# Nanobody design against the DNA repair protein RadC

Target, RadC from Sphingopyxis (possibly a single domain of it): MARHLLRPLFEDGRETLLLAGFDAFERLVRLECVDGDATGRCVIPTRSWRTLLDGGIATVIMAHNHPSGIALPSDTDIGTTHNAALFLRTLGVDLVDHLIFVADGHFSFRTAEML

Starting nanobody, numbered sequentially along the chain: QVQLVESGGGLVQAGGSLRLSCAASRRNSIILAMAWFRQAPGKEREFVAKIIWVLGSTTYGDSVKGRFTISRDNAEYLVYLQMDSLKPEDTAVYYCAARAYRPSIRRPSEFDYWGQGTQVTVSS

All structures and binding changes here came from computational prediction of each variant's interface, and none was measured.

## CDR1 and the target's helix

The first variant carried L32A, and the predicted verdict was a far weaker binder than the starting design, which served as the reference. In CDR1, L32 had rested against L9 on the target's helix. With alanine there, no reliable bound structure emerged, which suggested that a methyl group was too short to maintain this hydrophobic contact.

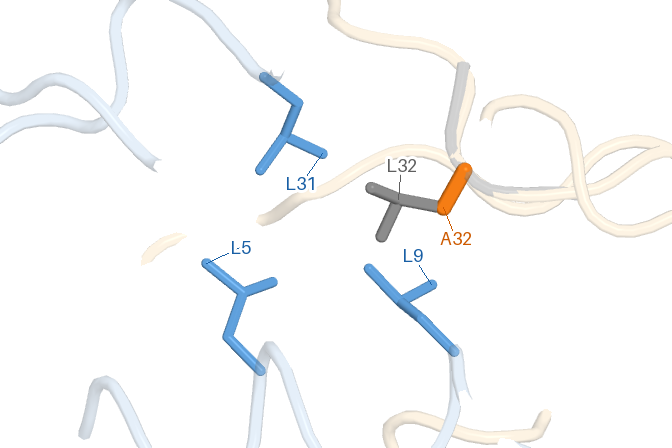
L32A laid onto the earlier design's pose near target L5, L9 and L31, with the old side chain gray, the new one orange and target residues blue. Dashes in these pictures mark polar contacts in a single prediction; the text follows the consensus of the predictions, so the two can differ.

The L32M, Y101A, R107F variant was expected to bind much less tightly than the reference, and it too lacked a dependable pose. Besides altering position 32, it removed a CDR3 tyrosine that had lain against target L5 and L28 and hydrogen-bonded to the L28 backbone. Binder R107 had made no lasting contact. Losing the tyrosine was a plausible cause, but the edits could not be separated.

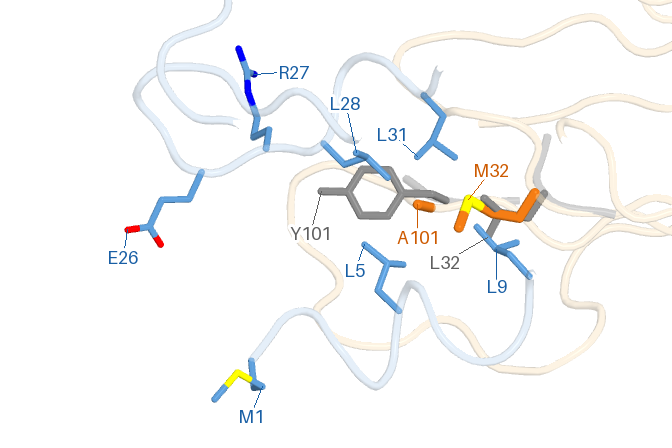
L32M and Y101A, with target residues including L5, L9, R27 and L28.

## The tip of CDR2

The L55N, G56F, S57G variant showed improved predicted binding and became the reference. Binder L55 had packed against target L9, F10 and C33. Asparagine kept the C33 contact and used its polar side chain to hydrogen-bond to the L9 backbone. F56, like the glycine before it, had no stable partner, while G57 grazed target D12, and binder Y101 picked up target R27. The new hydrogen bond or a reshaped loop may have helped, but no edit could be credited alone.

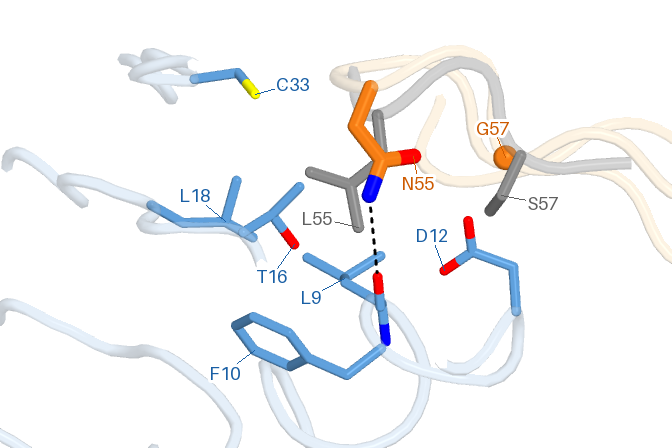
L55N and S57G, with target L9, F10, D12 and C33.

For N55F, the computed verdict was a severely impaired binder. The asparagine's hydrogen bond to target L9 and its contact with C33 gave way to a complex that could not be placed with confidence. A phenyl ring has no hydrogen-bonding group, and it may also have been too bulky for this site.

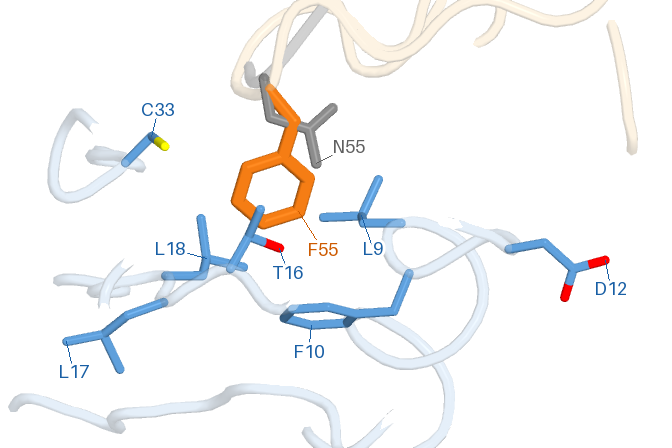
N55F, with target residues including L9, F10, T16 and C33.

The G57M variant was predicted to bind less tightly than the reference. Where glycine had only brushed target D12, methionine lay against E11 and R14. The added contact brought no benefit, perhaps because a greasy side chain suited these charged loop residues poorly, or because CDR2 needed glycine's backbone freedom.

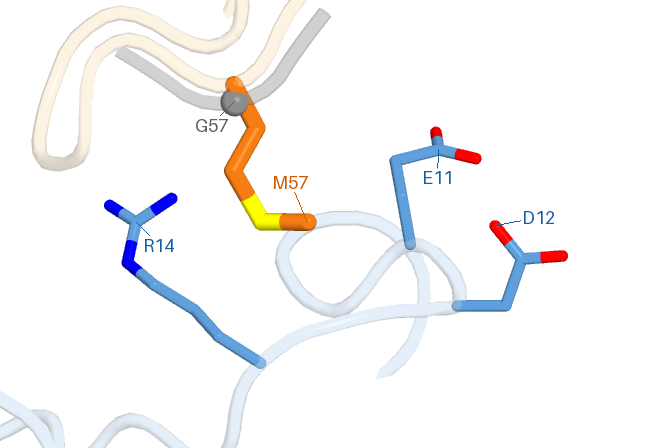
G57M, with target E11, D12 and R14.

## CDR3 and CDR2 along the target's loops

The P103K variant showed reduced binding in the prediction. In CDR3, proline had packed against the target's loop residue R27, whereas lysine only skimmed R27 and L28. A new salt bridge between binder R106 and target E26 did not compensate. Lost packing and a positive charge beside an arginine were both possible costs.

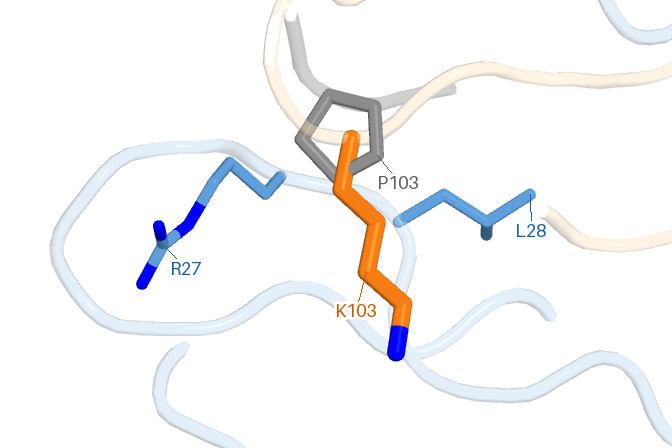
P103K, with target R27 and L28.

Back in CDR2, G57N was judged a weaker binder in the model. Glycine's faint contact with target D12 was replaced by equally faint ones with L9 and R14. Since a polar and a nonpolar replacement had now both lost ground, the likelier explanation was that this position favored minimal bulk or a flexible backbone.

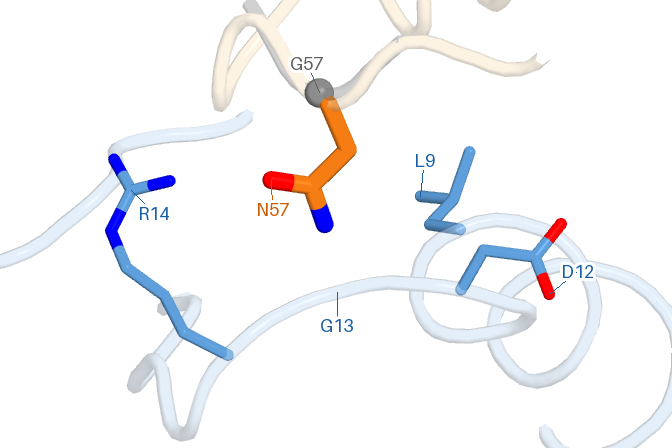
G57N, with target L9, D12, G13 and R14.

The R99Y, Y101E, P108A variant was expected to bind less tightly than the reference. Binder R99 had contacted P8 on the target's helix; tyrosine covered L5, P8 and L9 and hydrogen-bonded to the L5 backbone. E101 still touched target L5 and L28 but lost the R27 contact and the hydrogen bond to L28, and A108 gave up proline's light touch on L5.

Elsewhere, binder L32 settled against target L5 and L28, while the binder's V54, N55 and P103 each lost an interaction. Placing a carboxylate between leucines may have been costly, although this variant could not establish that.

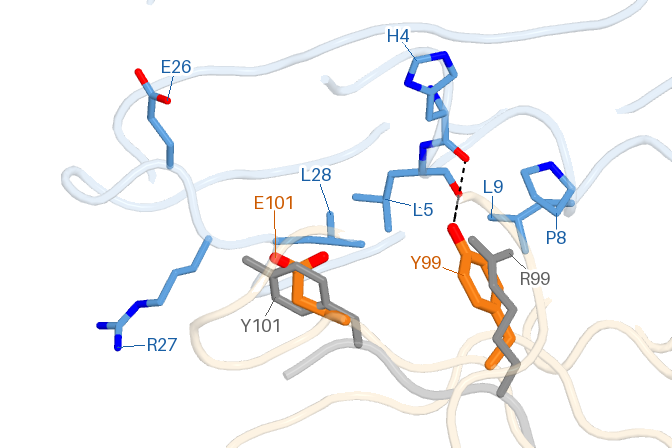
Y101E and R99Y, with target H4, L5, P8, L9, R27 and L28.

The T59L variant showed stronger modelled binding and was carried forward as the reference. In CDR2, threonine had by then been only grazing target E11 and D12, and leucine packed against both. Charged side chains have nonpolar stems, which the larger leucine may have covered. Binder R99 also gained a hydrogen bond to the target's L5 backbone, while N55 lost its bond to L9.

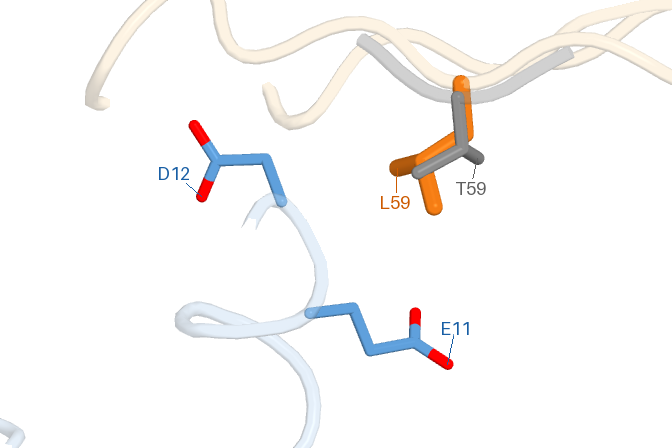
T59L, with target E11 and D12.

## Around the target's L9

For I52T, the predicted verdict was a greatly impaired binder. This CDR2 isoleucine had spanned target L9, E11 and D12, where the helix gives way to a loop. Threonine, also branched but smaller and polar, yielded no trustworthy pose. The site appeared to need isoleucine's larger nonpolar surface.

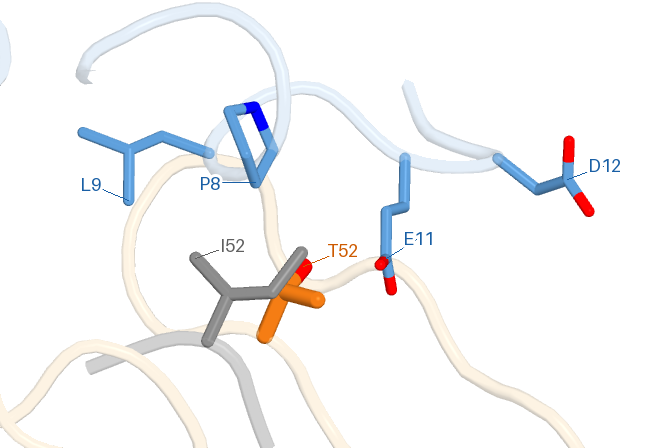
I52T, with target P8, L9, E11 and D12.

The L32I variant was predicted to bind far less tightly than the reference. Leucine had lightly touched target L5, L9 and L31, and isoleucine reached only L9 and L31. Binder R99 lost its hydrogen bonds to the helix backbone at H4 and L5, and Y101 lost target R27, despite gains by the binder's N55 and R106. Such light contacts hardly explained so large a drop. Taken with L32A, the result suggested that leucine's particular shape helped seat the surrounding loops.

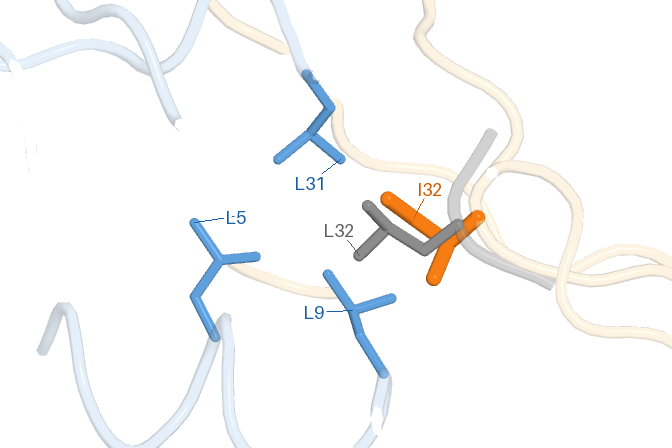
L32I, with target L5, L9 and L31.

The N55Y variant showed sharply reduced predicted binding. In the reference, asparagine touched target C33 and hydrogen-bonded to R14 through its own backbone. Tyrosine kept these interactions, added packing on L9, D12, R14 and T16, and hydrogen-bonded to D12 and the L9 backbone. Binder I52 lost target D12, but the contacts otherwise offered no explanation. As with phenylalanine, a large ring may have fitted poorly, however much it touched.

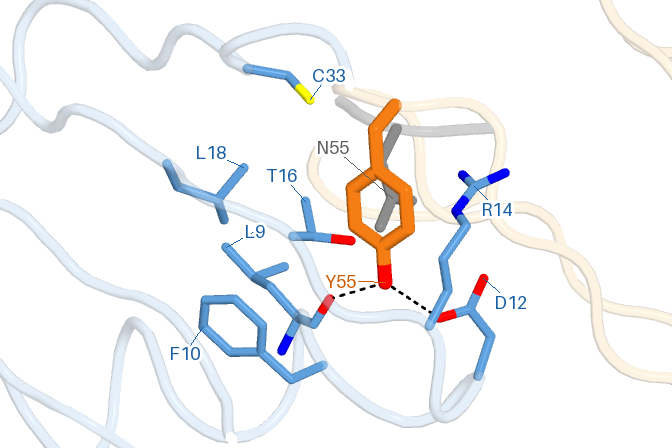
N55Y, with target L9, D12, R14, T16 and C33.

For N55L, F56G and L59T together, the computed verdict was a much poorer binder. All were returns to starting residues. L55 regained target L9 and F10 but lost the hydrogen bond to R14, G56 dropped a marginal R14 contact, and T59 traded packing on E11 and D12 for a hydrogen bond to E11. The binder's I52, V54 and R99 also lost interactions. The result agreed with the earlier gains in CDR2 without apportioning them.

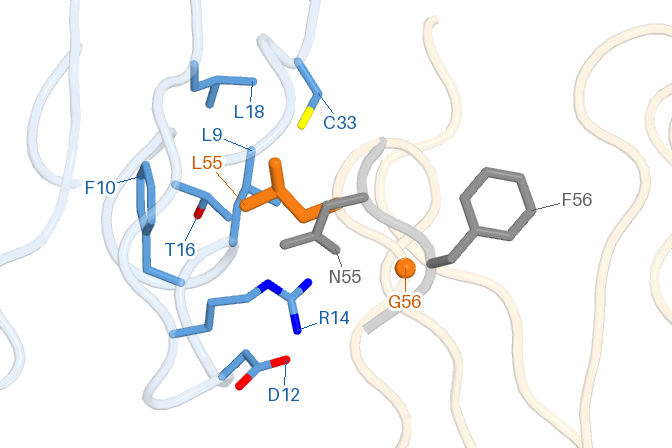
N55L and F56G, with target L9, F10, D12, R14 and C33.

## CDR3 and its neighboring loops at the helix and L28

The R106S variant was expected to bind about as well as the reference, which was retained. This CDR3 arginine had no consistent partner in the reference, and serine merely brushed target M1. Shortening it evidently removed little that this design depended on.

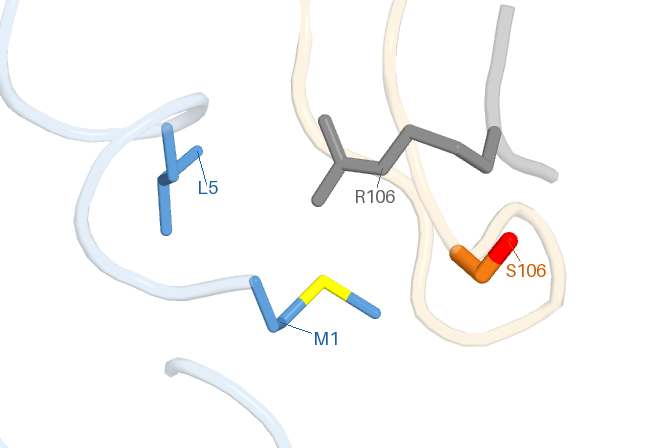
R106S, with target M1 and L5.

The R99Y variant showed essentially unchanged predicted binding and was not adopted. Arginine had hydrogen-bonded to the target's H4 and L5 backbone and packed on P8. Tyrosine kept the L5 bond and P8 contact, lost H4 and added L9. The binder's L32, K50 and E110 gained interactions with the helix, while L59 lost target E11 and D12, so gains and losses may have cancelled. This pointed toward Y101E or P108A as the earlier liability, although the reference had since changed.

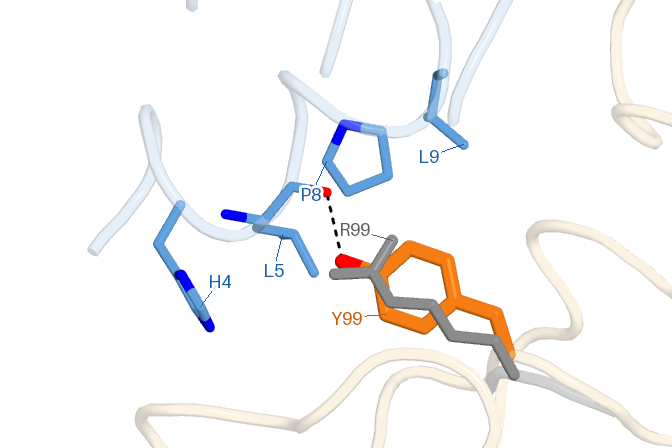
R99Y, with target H4, L5, P8 and L9.

For N55Y, Y101L and R106W together, the model's verdict was a far weaker binder, with no credible pose. The edits replaced the asparagine beside target C33 and R14, the tyrosine that had engaged L5, R27 and L28, and an arginine with no steady partner. N55Y alone had already caused a large drop, so the effects of the other two remained unknown.

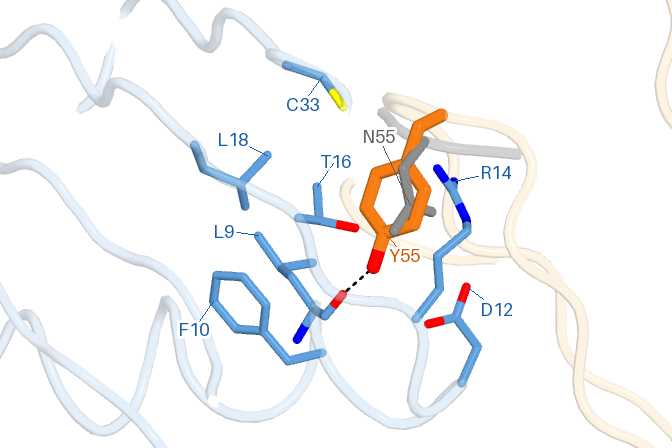
N55Y, with target residues including L9, D12, R14 and C33.

The P103Q variant was predicted to bind more tightly and became the reference. Proline's packing on target R27 gave way to a hydrogen bond from glutamine to the L28 backbone. Binder R106 now packed on R27 and hydrogen-bonded to the F25 backbone, and binder L32 rested against target L5. Meanwhile, R99 lost its bond to L5 and Y101 its contact with R27. Unlike lysine, the neutral amide found a backbone partner without adding charge beside R27, which may explain the difference.

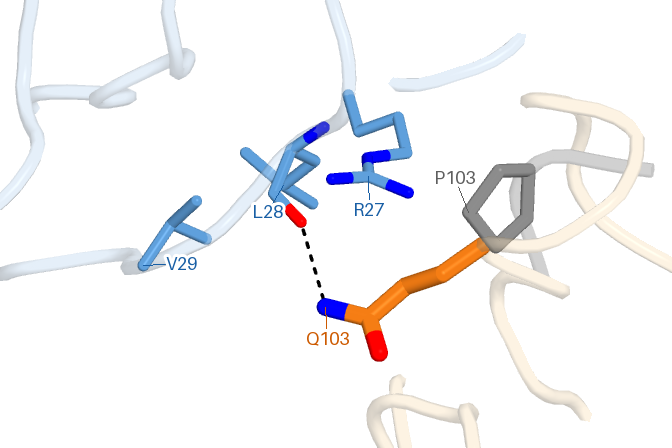
P103Q, with target R27, L28 and V29.

The I30A variant showed a large loss of predicted binding. In CDR1, isoleucine had lain against target L28 and V29, where a loop enters a strand. Alanine left no well-defined complex, suggesting that this hydrophobic contact was an anchor that a methyl group could not supply.

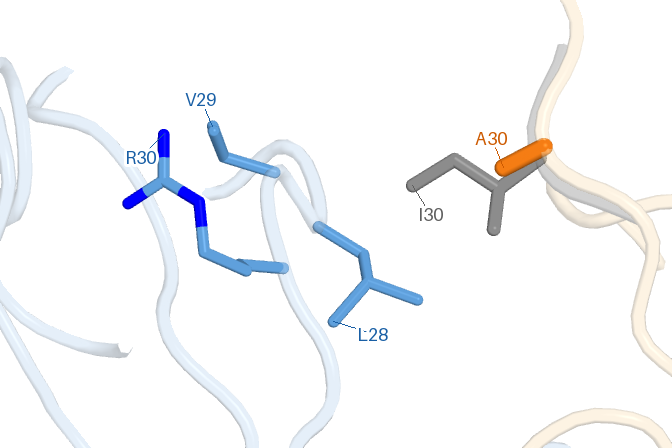
I30A laid onto the earlier design's pose, with target L28, V29 and R30.

## What this target wants from a binder

The best design carried L55N, G56F, S57G, T59L and P103Q. It had a confidently modelled interface and was predicted to bind far better than the starting nanobody.

Its sequence: QVQLVESGGGLVQAGGSLRLSCAASRRNSIILAMAWFRQAPGKEREFVAKIIWVNFGTLYGDSVKGRFTISRDNAEYLVYLQMDSLKPEDTAVYYCAARAYRQSIRRPSEFDYWGQGTQVTVSS

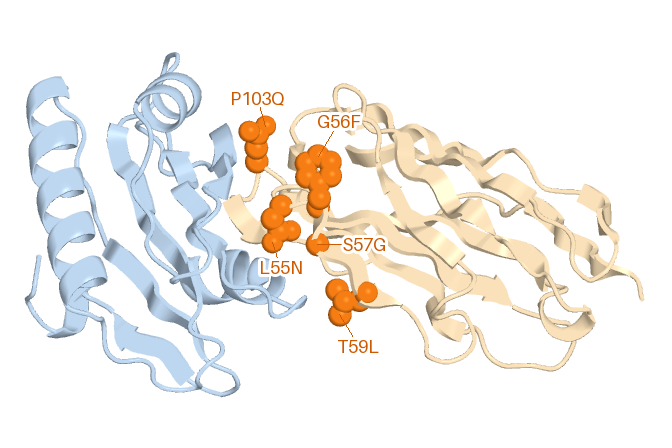
The whole final complex, with the target pale blue, the binder pale orange and side chains that differ from the start as orange spheres.

The predictions favored well-fitted hydrophobic side chains at the binder's core positions: I30 against target L28 and V29, L32 beside the helix, and I52 against L9, E11 and D12. Binder V54 on the target's strands and the salt bridge from binder K50 to target E11 were also part of the interface, but neither position was varied.

In CDR2, the predictions favored a compact asparagine at 55 near target C33 and R14, glycine at 57, and leucine at 59 over target E11 and D12. The contribution of F56 was never isolated. In CDR3, they favored glutamine at 103 to reach the target's L28 backbone. Binder Y101 bonded to the same residue and seemed worth keeping, although it was only ever changed alongside other edits. Position 99 accepted arginine or tyrosine, and 106 tolerated serine before P103Q brought its arginine into contact.

The predictions argued against shrinking binder positions 30, 32 or 52, and against even the leucine-to-isoleucine swap at 32. They also disfavored aromatic rings at 55, methionine or asparagine at 57, and lysine at 103. Shape and placement appeared to matter more on this surface than the sheer amount of contact.